# Shaping a nanobody against an SRPBCC family protein

The target is an SRPBCC family protein, or possibly one domain of it, from a Candidatus Manganitrophaceae bacterium. The site combines several loops, neighboring strand residues and one face of a helix, with hydrophobic side chains lying among glutamates.

Target sequence: MNSHTRTVTIQAEWKKVYDFLANPANLPKWAICFCQDIKHDANDWIVTTPMGEMKIRYDTDAERGLIDFYYGPDSNPAFTRVVPNGPEGTKYIFTFFQGPEIPDEVFAEQIKGLKTELSVLKDLMEN

The binder is a nanobody of 126 residues, which starts as: EVQLVESGGGLVQPGGSLRLSCAASGRAFGFLSMAWFRQAPGQEREFVAGIGLNPSNTLYADSVRGRFTNSRDNSKNTLYLQMNSLRAEDTAVYYCAAVFRWNGRISTPAEEYKYWGQGTLVTVSS

This is the structural model for those sequences.
Amino acid sequence: MNSHTRTVTIQAEWKKVYDFLANPANLPKWAICFCQDIKHDANDWIVTTPMGEMKIRYDTDAERGLIDFYYGPDSNPAFTRVVPNGPEGTKYIFTFFQGPEIPDEVFAEQIKGLKTELSVLKDLMEN
Amino acid sequence: EVQLVESGGGLVQPGGSLRLSCAASGRAFGFLSMAWFRQAPGQEREFVAGIGLNPSNTLYADSVRGRFTNSRDNSKNTLYLQMNSLRAEDTAVYYCAAVFRWNGRISTPAEEYKYWGQGTLVTVSS
């Protein structure tokens, strides 16, 4: 099983970054390749993606800086961590996996998308 | 690996209609952004119509807008081009092209497409 881990260093206090990322309403502000929009429908969060609508679930632990995403009908995971990088900095760590039905070419496109999205996140947090 | 096979080309009179099909084999059709290109003798391949992963996301060259309709049926792994009001200048070999995408972008340059069919000849003549 292929996986990919990408990190971004953000010149912003880690709790500010954590609170932003842990709020599902903020997903379309930074995850721009994946998420065109998000809505809360009953007990579910529904994202609009280029592939259509899908469910996303957040599993968070603010004490440990944990934000795990589970998306789509198969609950595909993305494991992320927000950690301090000095007193005024943050390292955001994002790991996701190539599902068995995802061709290598699609996985490469997903990686390119994540790189763009983490750059957008950095810009948002630092301004 | 993806293989594309076009069909439906032929001889048609000006003002007539023709429907091209492109059957895809291989995996993960739903992640393919697909397009039709055409090439007349002595010309470079030109973009005709594209369709994204979402079937409602379409893009047409100005020369065919309003006359051609691009569509896809993901249950049959097939791309279609309905060509109406055909003109002599529509005469060309038509190619189906595809590339894996994760976003909704439709590319118009031919070099952005990795997989190509063999082509099907469309002749519009009296």
């Amino acid at each position: 099983m292929n996986s990919h881990t990408r990190t971004v260093t953000i010149q912003a206090e880690w709790k500010k970054v954590y609170d932003f990322l842990a709020n599902p309403a903020n997903l379309p502000k930074w995850a721009i390749c994946f998420c065109q929009d998000i809505k809360h429908d009953a007990n579910d969060w529904i994202v609009t993606t280029p592939m259509g609508e899908m469910k996303i679930r957040y599993d968070t632990d603010a004490e440990r800086g944990l934000i795990d995403f589970y998306y789509g009908p198969d609950s595909n995971p993305a494991f992320t961590r927000v950690v301090p990088n000095g007193p005024e900095g943050t390292k955001y760590i994002f790991t996701f996996f190539q599902g068995p039905e995802i061709p290598d070419e699609v996985f490469a496109e997903q990686i390119k998308g994540l790189k763009t999205e983490l750059s957008v996140l950095k810009d948002l947090m630092e301004n | 690996e993806v293989q594309l096979v076009e069909s439906g080309g032929g001889l048609v009179q000006p003002g007539g209609s023709l429907r091209l099909s492109c059957a895809a084999s291989g995996r993960a059709f739903g992640f393919l952004s697909m397009a039709w290109f055409r090439q007349a003798p002595g010309q470079e391949r030109e973009f005709v119509a594209g369709i994204g992963l979402n079937p409602s996301n379409t893009l047409y060259a100005d020369s065919v807008r309003g006359r051609f309709t691009n569509s896809r049926d993901n249950s049959k792994n097939t791309l279609y081009l309905q060509m109406n009001s055909l003109r002599a200048e529509d005469t060309a070999v038509y190619y189906c092209a595809a590339v894996f995408r994760w976003n909704g972008r439709i590319s118009t340059p031919a070099e952005e497409y990795k997989y190509w069919g063999q082509g099907t000849l469309v002749t519009v003549s009296s």

Every structure here, and every gain, loss or lack of change in affinity, is a computed estimate and not a measurement. Residues are numbered sequentially along each chain, without an antibody numbering scheme.

## CDR3 against the helix

The opening step is W102→F, in the binder's CDR3 loop. The tryptophan rests against the target's F34, M51, E109 and Q110. Predicted affinity decreases, so W102 stays. The variant has no reliably modelled pose, but a smaller ring may be unable to span the target's loops and helix.

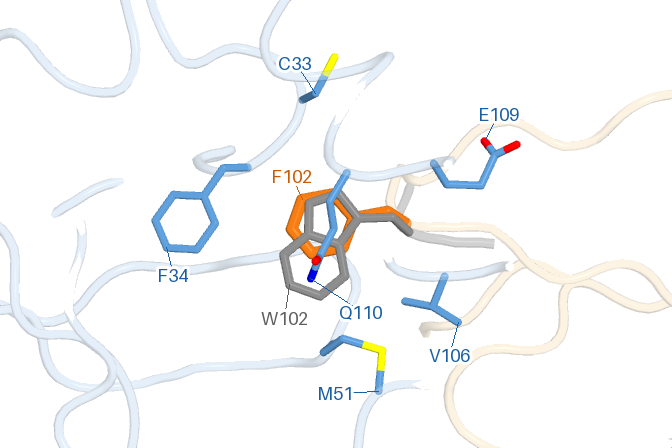
W102→F, with the old side chain in gray, the new one in orange and target residues including F34, M51, E109 and Q110 in blue. Here and below, any dashes link polar atoms that lie close in one sampled model; the text counts only contacts that most of the models share.

Next come F100→W and K114→L together. Binder F100 lies against target P103, E105 and V106, while K114 forms a salt bridge with that same glutamate. The pair is predicted to bind more weakly and is dropped. Its placement is uncertain, and either the bulkier ring or the lost charge could be responsible.

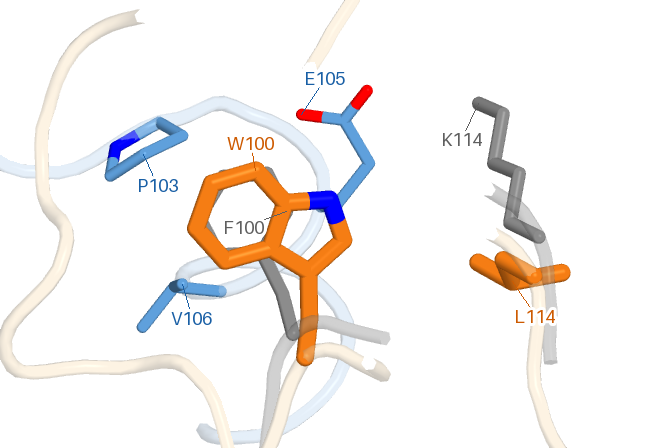
F100→W and K114→L beside target P103, E105 and V106.

## Around the target's methionine

This step combines G30→R in CDR1 with N103→G in CDR3. The old residues only graze the target, at M51 and P50 respectively. Predicted affinity increases, making this the best design so far. R30 packs against target M51 and forms a salt bridge with E101, while G103 lightly touches target C33 and P50. Nearby contacts shift: binder F31 gains target P103 as F100 loses it, and W102 trades target F34 for P50. The new charge pair is a plausible cause, though neither replacement is tested alone.

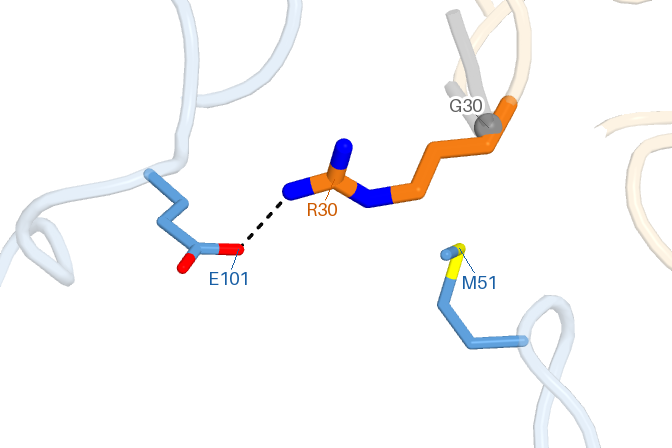
G30→R with target M51 and E101.

A28→L enlarges a CDR1 residue that now just brushes target P103. The variant is predicted to bind more weakly, and alanine is retained. No dependable pose emerges to explain why, although leucine may simply lack room.

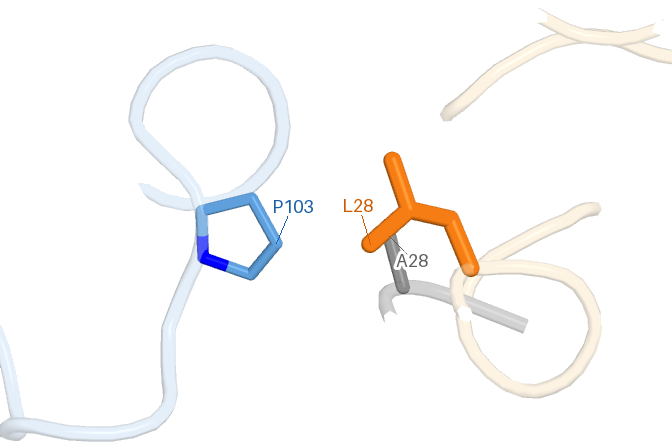
A28→L next to target P103.

In CDR2, L53→M replaces a leucine that sits against target P50 and M51. This design is predicted to bind more tightly, and M53 is carried forward. The methionine only skims target P50, M51 and V106, but its neighbor N54 gains packing against target G52, while R30 loses its packing against M51. A flexible, unbranched side chain may let CDR2 settle more comfortably.

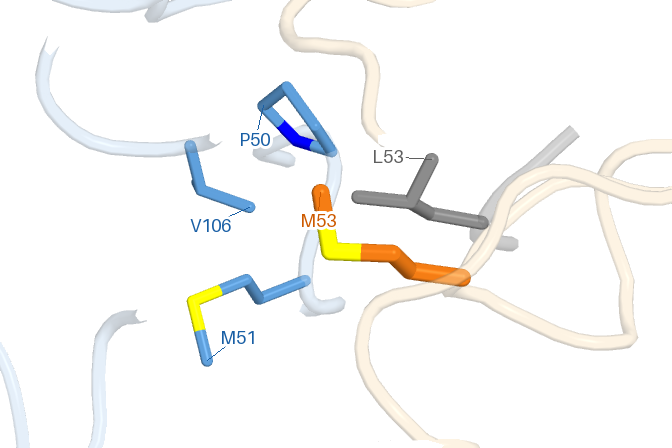
L53→M among target P50, M51 and V106.

## The tip of CDR3

R30→S is paired with G104→N. The arginine holds the salt bridge to target E101, and the glycine makes glancing contact with target C33, Q36 and P50. Predicted affinity decreases sharply, so neither is kept. N104 packs against target Q36, but S30 has no lasting contact, and binder N54 loses both its backbone hydrogen bond to target P50 and its packing against G52. Those losses probably outweigh the gain.

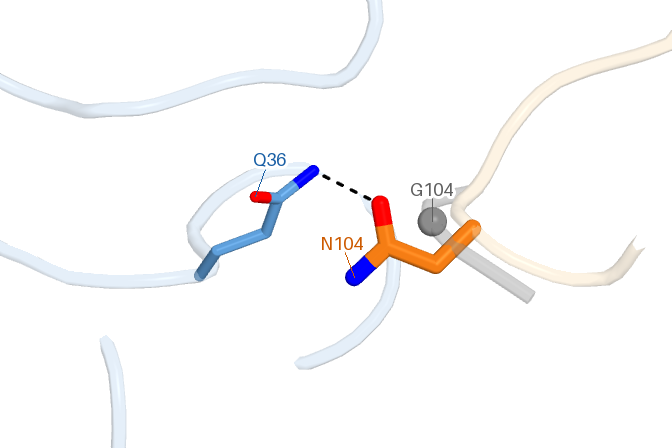
G104→N beside target Q36.

G103→I and G104→Y add side chains to adjacent glycines, both lightly touching target C33, Q36 and P50. The result is predicted to bind more weakly, and the glycines remain. I103 meets target C33, Y104 meets Q36 and T48, and binder W102 gains target V106. These added contacts do not explain the decrease; perhaps the loop needs glycine's backbone freedom at 103.

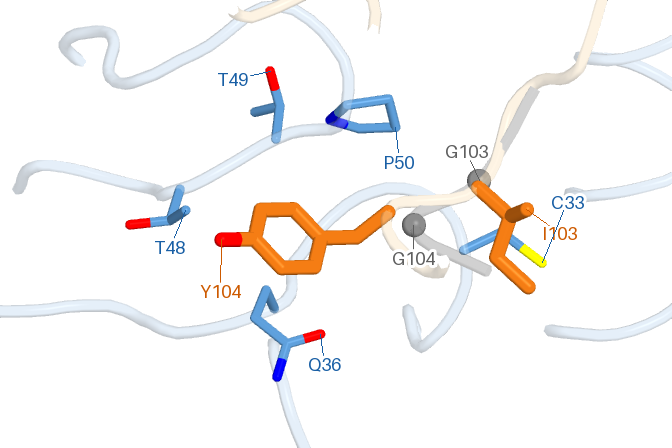
G103→I and G104→Y with target C33, Q36, T48, T49 and P50.

Another step moves the tryptophan along the loop through W102→M and G103→W. W102 covers target P50, M51, E109 and Q110, whereas G103 grazes C33, Q36 and P50. A large decrease in predicted affinity rules out the pair. W103 reaches target C33, F34, P50, E109, Q110 and G113 and hydrogen bonds to the E109 backbone, and binder Y115 gains a hydrogen bond to target E105. Meanwhile M102 exchanges target P50 for V106, and N54 loses target G52. The new contacts apparently cannot make up for losing the ring at 102, the glycine at 103, or both.

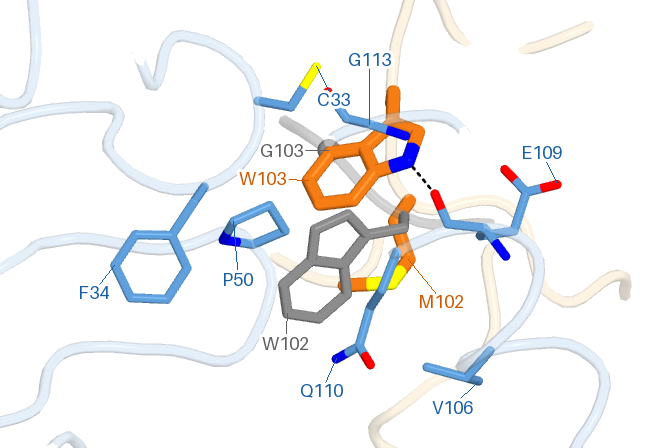
W102→M and G103→W amid target C33, F34, P50, V106, E109, Q110 and G113.

## CDR1 and CDR2 on the hydrophobic patch

F31→S and M53→F remove a ring from CDR1 and put one in CDR2. F31 nestles against target M51, E101, I102 and P103, while M53 skims P50, M51 and V106. The variant is predicted to bind much more weakly and is discarded. It cannot be placed with confidence, but serine would likely leave the hydrophobic patch uncovered, and a rigid ring may crowd position 53.

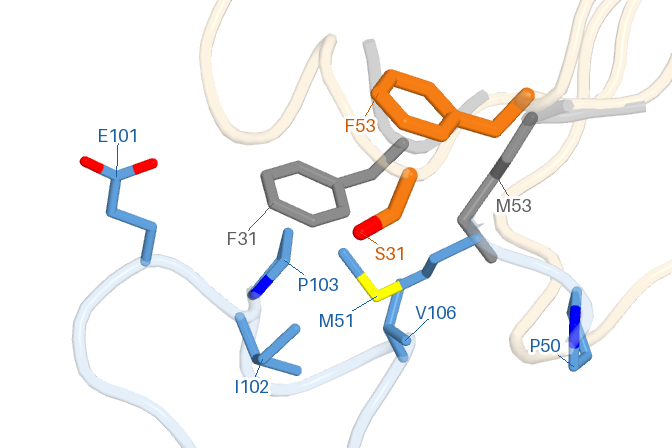
F31→S and M53→F, laid onto the earlier design's pose, with target P50, M51, E101, I102, P103 and V106.

M53→P and A110→P introduce prolines in CDR2 and CDR3. M53 has its light contacts around target M51, and A110 has no steady partner on the target. Predicted affinity decreases steeply, and both are set aside. P53 packs against target M51, P110 stays out of contact, and W102 regains target F34. The contacts offer no clear cause, though either proline could distort its loop.

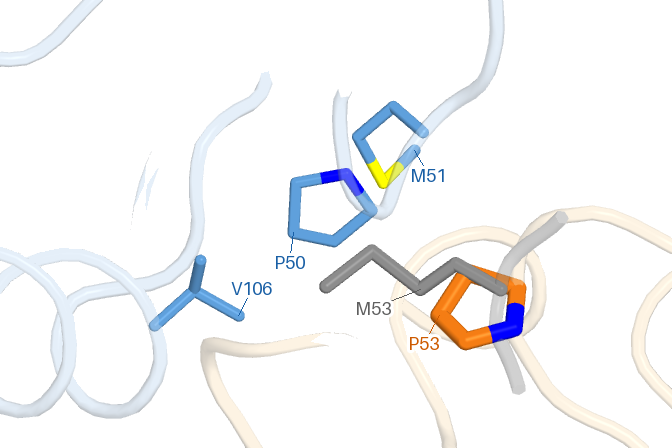
M53→P near target P50, M51 and V106.

M53→I changes only the methionine that brushes target P50, M51 and V106. This variant is predicted to bind far more weakly, so M53 stays. Isoleucine packs against target M51, but binder N54 loses its packing against G52. Branching close to the backbone may push CDR2 out of position, even though the side chain remains hydrophobic.

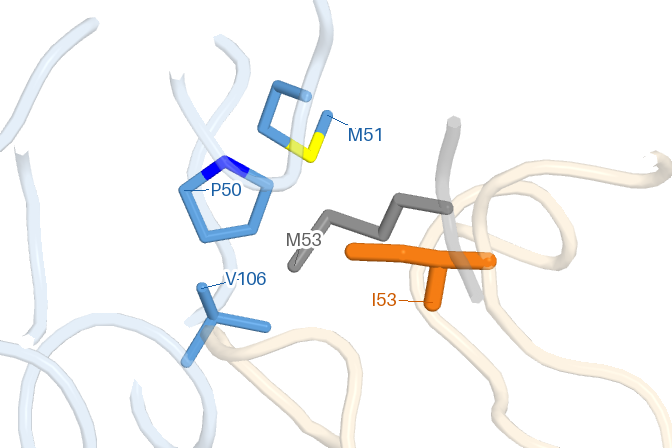
M53→I with target P50, M51 and V106.

F31→L is then combined with M53→P, altering the ring on target M51, E101, I102 and P103 and the methionine near P50, M51 and V106. There is a large decrease in predicted affinity, and the best design so far stands. L31 keeps the ring's contacts except target E101, and P53 lies against P50 and M51. Reduced coverage, a constrained backbone or both could account for it.

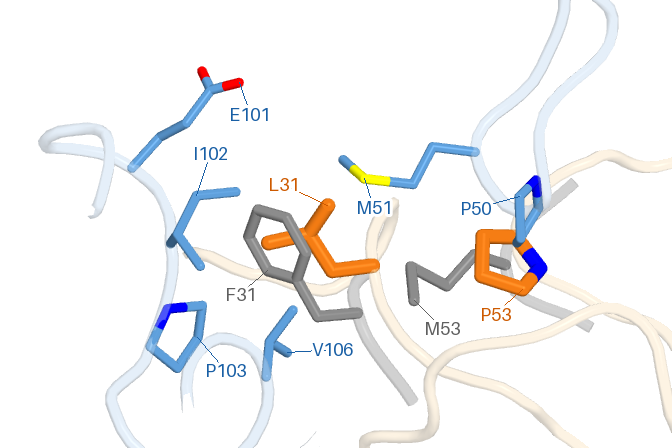
F31→L and M53→P facing target P50, M51, E101, I102, P103 and V106.

Within CDR1, R30→S and F31→Y change the arginine paired with target E101 and the adjacent ring on the hydrophobic patch. Predicted affinity decreases, and neither is adopted. Y31 touches the same target residues as phenylalanine, while S30 makes no steady contact. The missing salt bridge is the likelier explanation, although a cost from the added hydroxyl cannot be excluded.

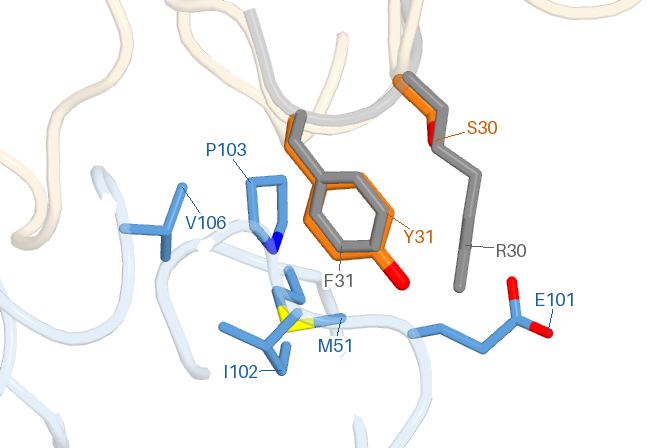
R30→S and F31→Y with target M51, E101, I102, P103 and V106.

## The strands and neighboring loops

Back in CDR3, G104→F comes with R105→K. G104 grazes target C33, Q36 and P50, and R105 has no stable contact with the target. The pair is predicted to bind much more tightly and becomes the best design so far. F104 spreads over target C33, F34, C35, Q36, T48, T49 and P50, while K105 remains unengaged. Burying this surface under a nonpolar ring probably drives the gain, though the step does not separate the two replacements.

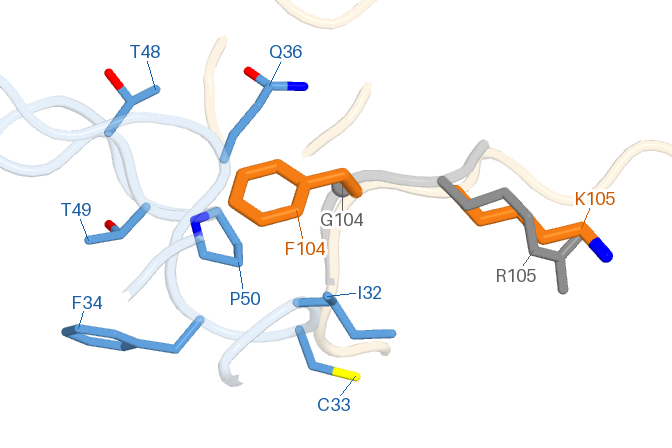
G104→F and R105→K with target I32, C33, F34, Q36, T48, T49 and P50.

R101→K and F104→Y change an arginine that lightly touches target V106 and E109, and the ring covering target C33 to Q36 and T48 to P50. Predicted affinity decreases, leaving R101 and F104 in place. K101 forms a salt bridge with target E109, and binder F31 gains V106. Y104 hydrogen bonds to the backbone of target F34, T48 and T49 but no longer packs against F34, C35 or T48. The new polar contacts may not repay the lost packing and the cost of shedding water, but either replacement could be at fault.

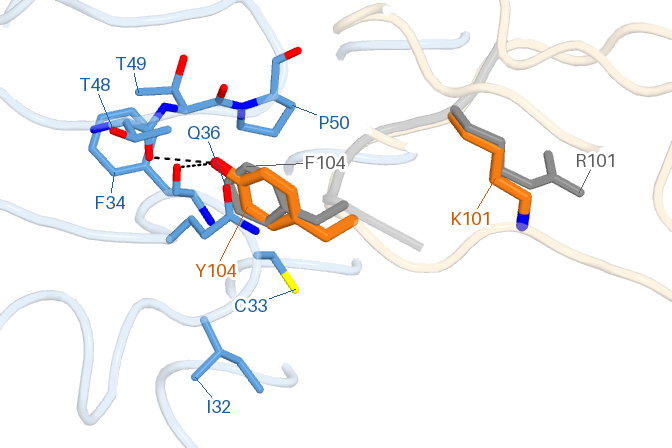
R101→K and F104→Y, shown with target I32, C33, F34, Q36, T48, T49 and P50.

In CDR1, F31→V replaces the ring lying on target M51, E101, I102 and P103. The variant is predicted to bind much more weakly, and F31 is kept. Valine touches target M51, P103 and V106 but misses E101 and I102, and binder R27 loses a salt bridge to target E105. Valine seems too short to fill the patch and hold CDR1 in position.

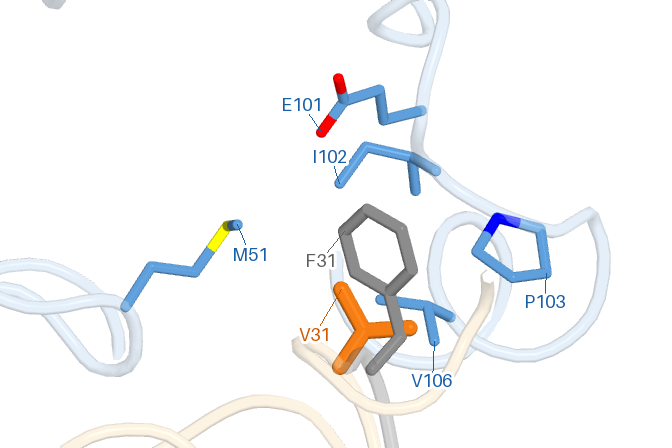
F31→V against target M51, E101, I102, P103 and V106.

## What this target wants from a binder

The best design overall carries G30→R, L53→M, N103→G, G104→F and R105→K. It is predicted to bind much more tightly than the starting nanobody, with a confidently modelled interface.

Its sequence: EVQLVESGGGLVQPGGSLRLSCAASGRAFRFLSMAWFRQAPGQEREFVAGIGMNPSNTLYADSVRGRFTNSRDNSKNTLYLQMNSLRAEDTAVYYCAAVFRWGFKISTPAEEYKYWGQGTLVTVSS

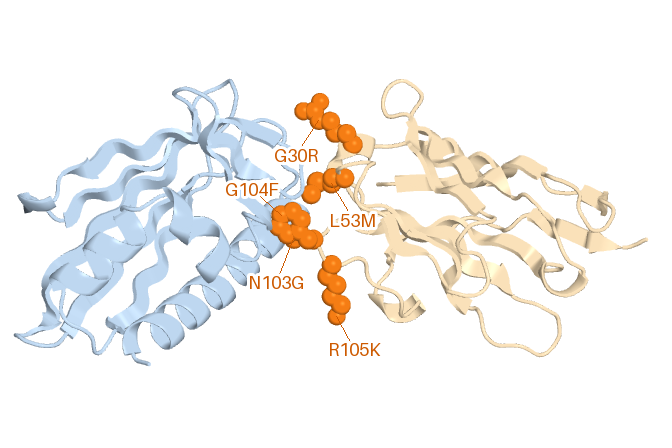
The whole final complex, with the target in pale blue, the binder in pale orange and side chains that differ from the start as orange spheres.

The predictions favor an interface carried by aromatic side chains. Binder F31 covers the patch around target M51 and I102, F100 lies on target P103, E105 and V106, and W102 bridges the target's P50 loop and helix. At binder position 104, phenylalanine suits the surface spanning target C33 to Q36 and T48 to P50.

Around those rings, the favored design pairs positive charges with target glutamates, R30 with E101 and R27 with E105. It has a flexible methionine at 53, beside the backbone hydrogen bond from N54 to target P50, and keeps binder positions 28 and 103 small.

The predictions argue against shrinking the rings at binder positions 31 and 102, or placing leucine at 28 or isoleucine at 53. Less directly, through paired replacements, they disfavor removing R30, or using proline at 53, a bulky residue at 103 or tyrosine at 104. Extra contacts alone are a poor guide, since several variants gain them while predicted affinity decreases.